The target is a DUF1440 domain-containing protein from Deinococcus.

Target sequence: MTSALQLARALLRRDPPASPAYRGALIGLAAGAAGTLIMGQYWVRVAPLLSGPAQEQPESGEGQDAGPQGDQDIISPLGQTHENGESSTAALGRHLYTALTHRVPEPGTRAALSEGVHWAMGVFGGAAYGALLARRPGPPSGLAVSGLLWGAALWLVMDETVTPLLGLQDGPRAGDARTHGNRLGAHLGYGLGLGLSAAALNRVLPR

Starting minibinder sequence: GLRRFFKAFLKFLKLLLAAYFDPKAAPKLIEFIAREIAKIFGPEFGKIAYDYLSEQYKKKKEREAQ

Structure prediction before any mutation:
């Protein structure tokens, strides 16, 4: 229930007007880079602690001859478009390279393309966040929450829906709860870094 | 602008899900992706995208027919 006093106080402490979407996008692009770095730290430091040591299933004797069985879950109308063991960013980078050059990329080029796709997704996802949700200065806690929600939404939309339906990774049934939890955790780390960085940049940059 | 990008992304998701439930809808998804790339990068890149995605869909159909 909003009292007349609470309403009067809100009107007297009016937040600054939202900045243009392009300023929010520029803030979000920089904050997305920060979030991408934090996501990288999640994968290096946190994910191994939560996954445990048994992430490679040693039943590989039967599957080493490239048998069709295993933990695959092919839900894509295009079929499987990633190679076995290939990350979604590596697969997308390979497809982009092959579509443009008609060549198969060498291992070093594949790694660089994967990193390029990964960073592009992080920074452009951040730009979208900034343009939509970070156009005003605000308390760090508010932007931390919206950043976390954005990261979780990206995980759900991109990792659990779009990339499996494009065949760039196996469908959701291929991984166990730890696999999904670590991917979500990585995106929550991205979102936290994104939101806190956007809060800082909104305070320091001219309007 | 930004509203146009959101509308395009939602249509992309709709077409992606339609192709999941009915694989015969995949050509509509491919045409949409190619058209959006052509809007952003020019018609030459739209054609590249269309040809590449159509080849992937053809390979998938040939594997299923085996």
């Amino acid at each position: 229930m909003t009292s007349a006093l609470q309403l009067a106080r809100a009107l007297l402490r009016r937040d600054p007007p939202a900045s243009p979407a392009y300023r929010g996008a520029l803030i979000g692009l920089a904050a997305g880079a920060a979030g991408t770095l934090i996501m990288g730290q999640y994968w290096v430091r946190v994910a191994p602690l939560l996954s445990g040591p048994a992430q490679e299933q040693p039943e590989s004797g039967e599957g080493q001859d490239a048998g069709p069985q295993g933990d695959q879950d092919i839900i894509s109308p295009l079929g499987q478009t990633h190679e076995n063991g290939e990350s979604s960013t590596a697969a997308l980078g390979r497809h982009l390279y092959t579509a443009l050059t008609h060549r198969v990329p060498e291992p070093g080029t594949r790694a660089a393309l994967s990193e390029g796709v990964h960073w592009a997704m992080g920074v452009f996802g951040g730009a979208a966040y900034g343009a939509l949700l970070a156009r005003r200065p605000g308390p760090p806690s508010g932007l931390a929450v919206s950043g976390l929600l954005w990261g979780a939404a990206l995980w759900l939309v991109m990792d659990e829906t779009v990339t499996p339906l494009l065949g760039l990774q196996d469908g959701p049934r291929a991984g166990d709860a730890r696999t999904h939890g670590n991917r979500l955790g990585a995106h929550l780390g991205y979102g936290l870094g994104l939101g806190l960085s956007a809060a800082a940049l909104n305070r320091v940059l001219p309007r | 602008g930004l509203r146009r990008f959101f509308k395009a992304f939602l249509k992309f998701l709709k077409l992606l899900l339609a192709a999941y439930f009915d694989p015969k809808a995949a050509p509509k998804l491919i045409e949409f992706i190619a058209r959006e790339i052509a809007k952003i990068f020019g018609p030459e890149f739209g054609k590249i995208a269309y040809d590449y995605l159509s080849e992937q869909y053809k390979k998938k159909k040939e594997r299923e027919a085996q």

All structures and effects on binding here are computed rather than measured, with each outcome reflecting how a structure prediction model rates the interface.

The first trial changes the binder's leucine 13 to tyrosine, and the variant is predicted to bind more weakly than the starting design, which remains the reference. Leu13, on helix 1, rests against the target's Val157. Tyrosine keeps that contact, reaches the target's Thr161 and Val162, and forms a hydrogen bond to Thr161. These added contacts do not explain the loss, though fitting a larger ring and a polar hydroxyl against a mostly nonpolar surface may cost more than it returns.

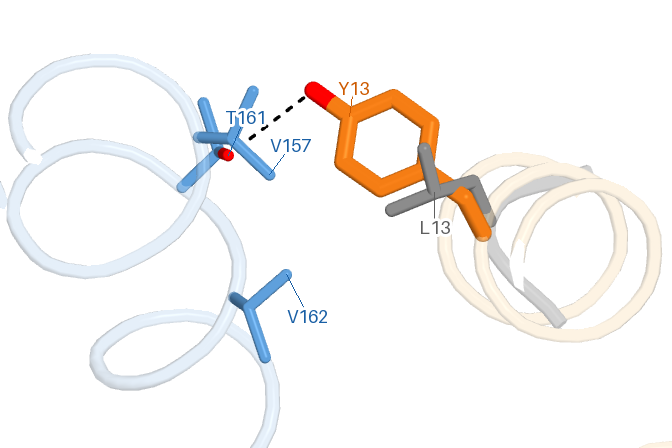
Leucine 13 to tyrosine, with the old side chain in gray, the new one in orange, and the target's Val157, Thr161 and Val162 in blue. In every panel, a dashed line is a polar contact in that particular model; some don't hold up in repeat predictions, and the text doesn't count them.

Changing isoleucine 48 to leucine, on the binder's helix 3, gives a design that is far inferior by the score. Ile48 lies against the target's Ala99 and Leu100, whereas the leucine variant cannot be placed on the target with confidence. The two side chains are equal in size and similarly hydrophobic, so the likely issue is shape: isoleucine branches next to the backbone, leucine one carbon farther out.

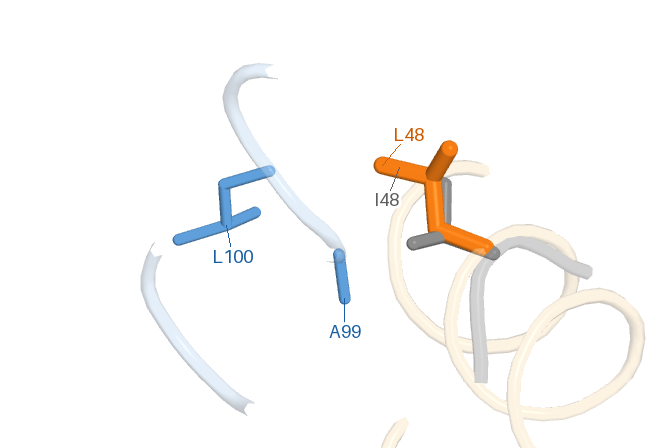
Isoleucine 48 to leucine, beside the target's Ala99 and Leu100.

Near the start of the binder's helix 1, leucine 2 to phenylalanine leaves predicted binding about the same. Leu2 touches the target's Ala131 and Leu132, and the ring keeps both while adding Ala128. This nonpolar patch seems to accept either side chain without rewarding the extra bulk, and the reference keeps its leucine.

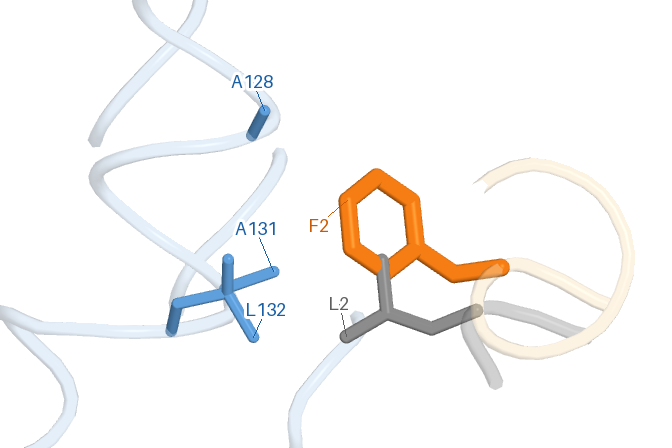
Leucine 2 to phenylalanine, with the target's Ala128, Ala131 and Leu132.

With phenylalanine 12 to alanine, the binder is predicted to bind more weakly, and the substitution is dropped. The Phe12 ring extends from helix 1 to cover the target's Val162 and Leu166. With alanine, the model finds no reliable binding arrangement. A lone methyl group probably cannot reach these hydrophobic side chains or shield them from water as the ring does.

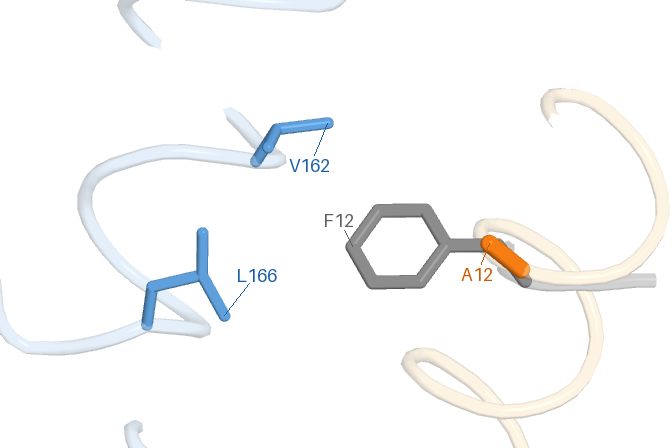
Phenylalanine 12 to alanine, next to the target's Val162 and Leu166.

The next trial takes the binder's tyrosine 52 to valine, and predicted binding is much weaker. From helix 3, Tyr52 lies against the target's His95, Thr98 and Ala99 and forms a hydrogen bond with His95. Valine has neither the reach nor the hydroxyl, and the variant's placement becomes uncertain. Since ring and hydroxyl disappear together, the trial cannot tell which matters more.

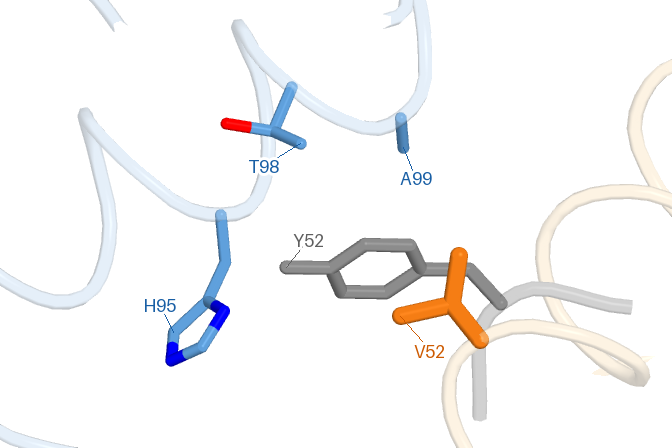
Tyrosine 52 to valine, with His95, Thr98 and Ala99 of the target.

On the binder's helix 1, tyrosine 20 to arginine yields a design that is predicted to bind more tightly, and it becomes the reference. Arginine touches the same target residues as tyrosine, Ile75 and Leu165, a reminder that a charged side chain can pack through its long hydrocarbon stem. Elsewhere, the binder's Leu17 gains a contact with the target's Leu165, while the binder's Lys60 loses its hydrogen bond to the target backbone at Pro77. The gain may come from helix 1 settling better against Leu165, although the contacts do not establish a cause.

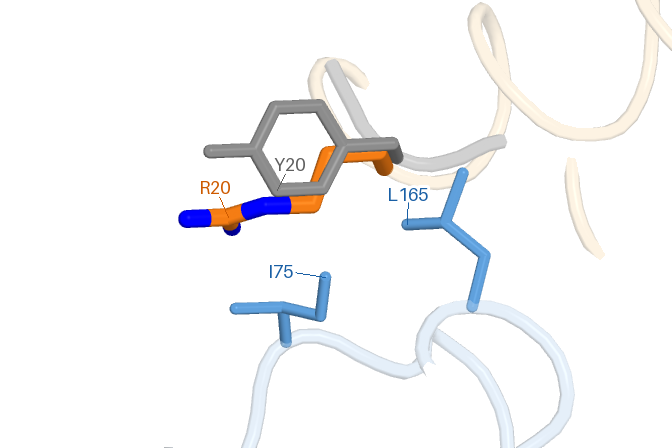
Tyrosine 20 to arginine, alongside the target's Ile75 and Leu165.

With Arg20 in place, changing the binder's isoleucine 48 to phenylalanine is predicted to weaken binding greatly. In this reference Ile48 touches the target's Ala99, and the variant has no dependable docked position. A rigid aromatic ring may fit poorly against this target helix, in line with the sensitivity to shape that leucine suggests. Isoleucine stays.

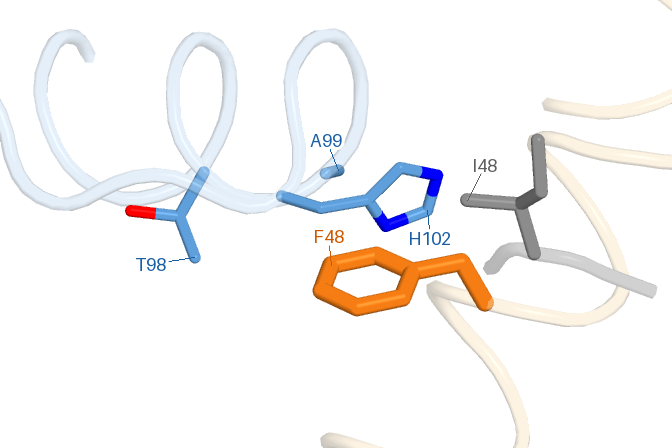
Isoleucine 48 to phenylalanine, near the target's Thr98, Ala99 and His102.

Glutamine 56 to threonine, on the binder's helix 3, is superior by the score and joins Arg20 in the reference. Gln56 only grazes the target's Leu78, Thr81 and His95, and threonine brushes Leu78 and Thr81 alone. No new contact accounts for the improvement. One possibility is that a shorter, less flexible side chain is easier to accommodate beside the target's loop.

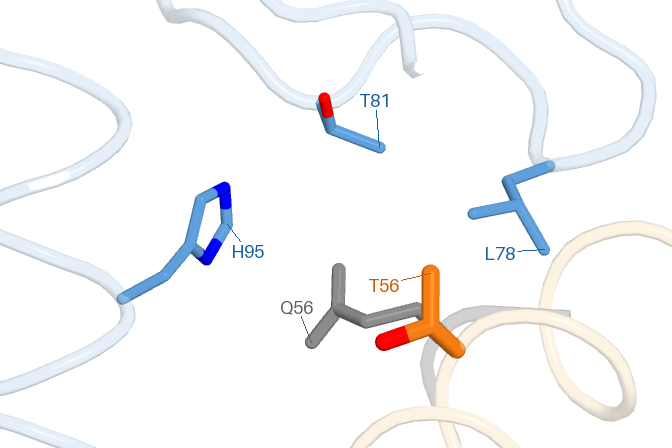
Glutamine 56 to threonine, with the target's Leu78, Thr81 and His95.

Farther along the same helix, lysine 60 to tyrosine makes no clear difference to the score and is not kept. Both side chains lie along the target's loop at Pro77, Leu78 and Gly79. An aromatic face can apparently stand in for lysine's methylene groups, which suggests that the positive charge is not essential here.

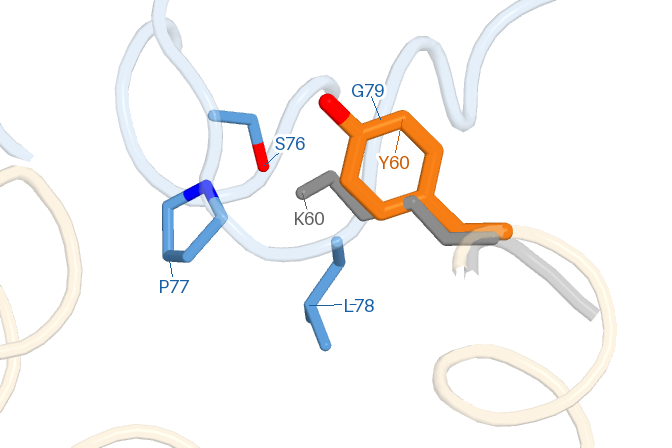
Lysine 60 to tyrosine, beside the target's Ser76, Pro77, Leu78 and Gly79.

Isoleucine 48 to phenylalanine comes up again, now in the binder carrying both Arg20 and Thr56, and the result is far inferior by the score. This time the modelled complex offers a clue. The ring contacts the target's His102 instead of Ala99, and the binder's Leu17 loses its contact with the target's Leu165. It seems that the ring cannot take isoleucine's place, and that accommodating it disturbs packing on helix 1 as well.

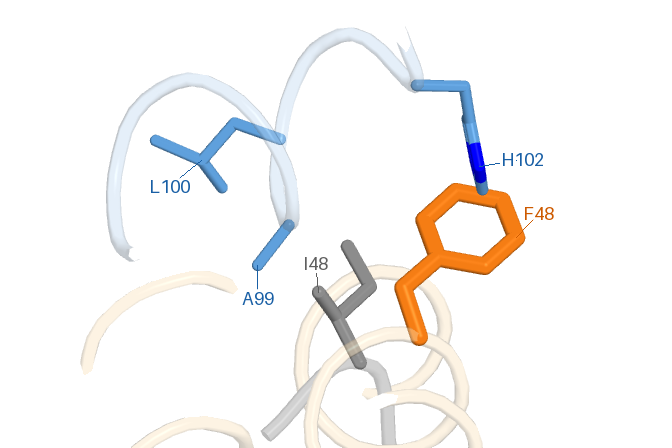
Isoleucine 48 to phenylalanine, with the target's Ala99, Leu100 and His102.

Predicted binding holds roughly steady when the binder's lysine 61 is changed to leucine, so the reference stands. Neither residue makes a lasting contact with the target from this helix 3 position. Added hydrophobicity presumably offers little when there is no target surface to bury it against.

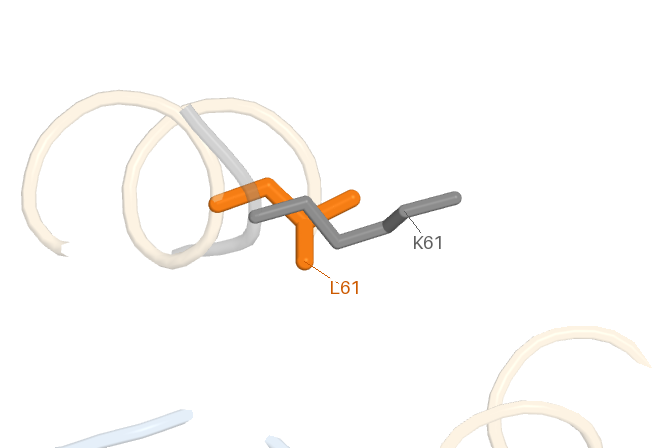
Lysine 61 to leucine, with no target residue close enough to be drawn.

One position earlier, lysine 60 to isoleucine produces a binder that is predicted to bind more weakly. Lysine runs along the target's Pro77, Leu78 and Gly79. Isoleucine keeps Gly79 and picks up Thr81, but gives up Pro77 and Leu78. Because tyrosine preserves those contacts and is tolerated, the likely requirement is a side chain long enough to cover the nonpolar part of the loop. Lys60 remains.

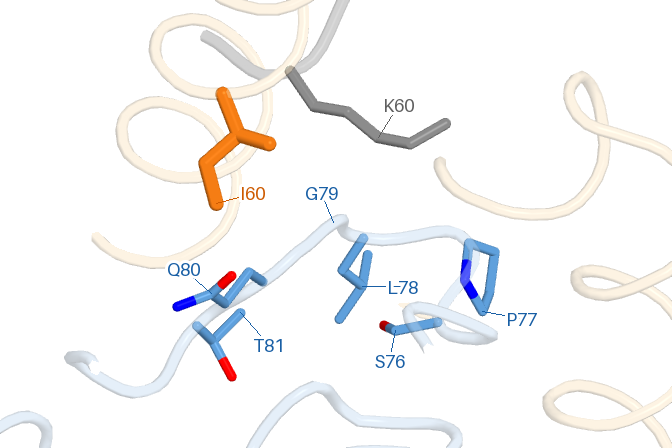
Lysine 60 to isoleucine, along the target's residues from Ser76 to Thr81.

Back on the binder's helix 1, leucine 16 to tyrosine is far inferior to the reference by the score. Leu16 nestles among the target's Val162, Leu165 and Leu166, and with tyrosine the model cannot settle on a convincing complex. This aliphatic cluster plausibly has too little room for the ring, or no good partner for its hydroxyl.

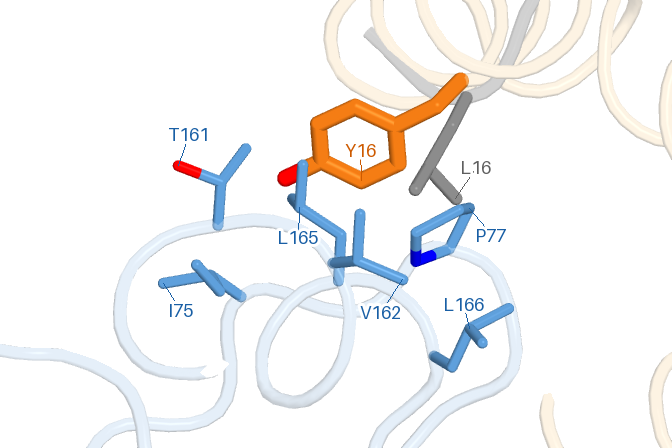
Leucine 16 to tyrosine, with the variant laid onto the earlier design's pose among target residues including Val162, Leu165 and Leu166.

At the same position, leucine 16 to asparagine is predicted to make binding much weaker. Asparagine keeps the target's Leu165 and touches Pro77, but loses Val162 and Leu166, and the binder shifts. Its Phe9 gains the target's Thr161 and its Phe12 gains Leu165, while its Leu17 and Arg20 come away from Leu165 and its Phe45 leaves the target's Leu100. Asparagine is close to leucine in size, so bulk alone cannot explain both results at position 16. Together they point to a need for a nonpolar side chain that fits the cluster, and Leu16 stays.

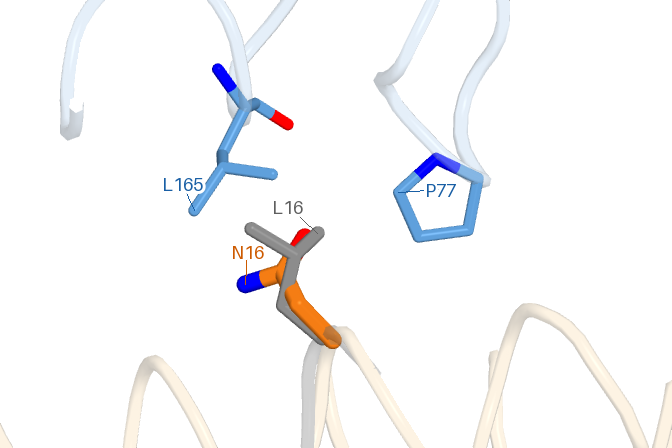
Leucine 16 to asparagine, with the old binder laid onto the new pose near the target's Pro77 and Leu165.

Changing the binder's lysine 14 to leucine leaves the score essentially level and is not carried forward. Although this position is on helix 1, close to residues that meet the target, neither side chain touches the target consistently. Neighbours in a helix point in different directions, which probably explains the indifference.

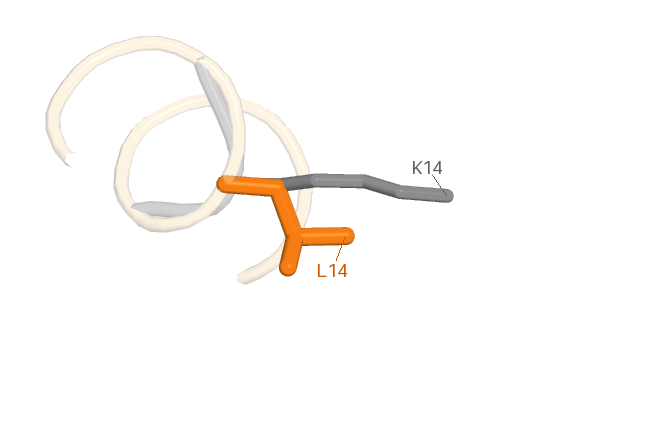
Lysine 14 to leucine, with no target residue near enough to appear.

Phenylalanine 21 to tyrosine, also on the binder's helix 1, is predicted to bind about as tightly as the reference, which is left unchanged. The substitution adds only a hydroxyl, and neither ring has a persistent target contact. The new group appears to find no partner across the interface.

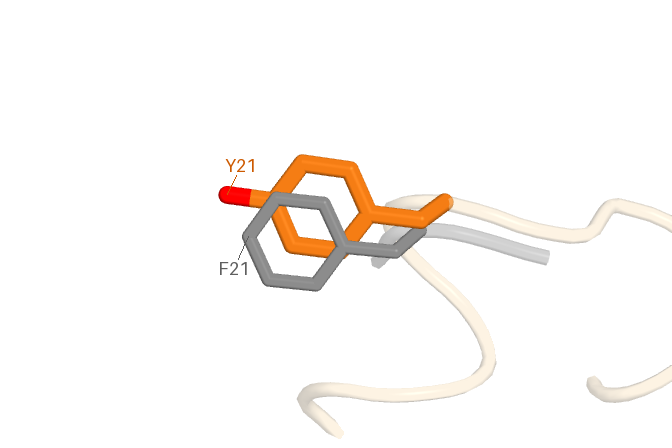
Phenylalanine 21 to tyrosine, with no target residue within drawing range.

The best design overall carries tyrosine 20 to arginine and glutamine 56 to threonine. It is far superior to the starting design by the score, and its interface is predicted with confidence. In this model, the binder's Arg20 also forms a hydrogen bond to the target backbone at Ile75.

Final sequence: GLRRFFKAFLKFLKLLLAARFDPKAAPKLIEFIAREIAKIFGPEFGKIAYDYLSETYKKKKEREAQ

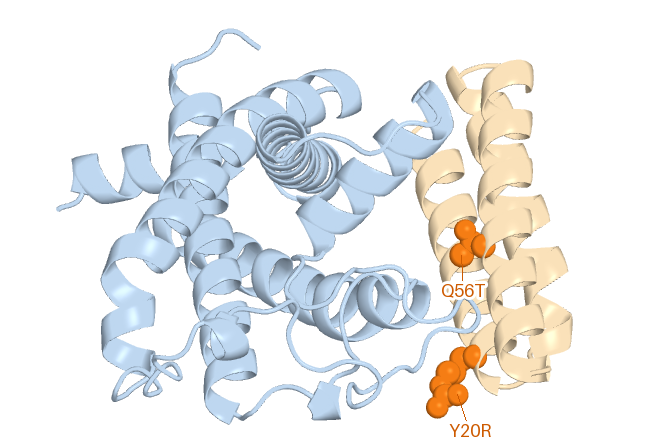
The whole final complex, with the target in pale blue, the binder in pale orange, and the side chains that differ from the start as orange spheres.

Against this target, the predictions favor a largely hydrophobic binding face with closely matched shapes. On the binder's helix 1, Phe12 and Leu16 cover the target patch formed by Val162, Leu165 and Leu166, joined by the binder's Leu17. Position 12 favors a large nonpolar side chain over a small one, and position 16 favors leucine over both polar replacements tried. At position 20, arginine is preferred to tyrosine, offering a stem that packs and a tip that can donate hydrogen bonds. Position 2 accepts leucine or phenylalanine.

On the binder's helix 3, the predictions favor isoleucine at 48 against the target's Ala99, tyrosine at 52 to pack and hydrogen bond with the target's His95, and the compact threonine at 56. Position 60 suits a long side chain, lysine or tyrosine, that covers the target's Pro77 and Leu78. The binder's Phe9, Ala19, Ile30, Phe45 and Tyr57 also touch the target in the final model, but their preferences are untested.

The predictions argue against reshaping the binder's Ile48, shortening its Phe12, Tyr52 or Lys60, placing tyrosine at 13, or introducing polar groups at 16. They show no benefit from the substitutions at 14, 21 and 61, which lack steady contact with the target, and they favor a side chain that fits its patch over one that simply touches more of it.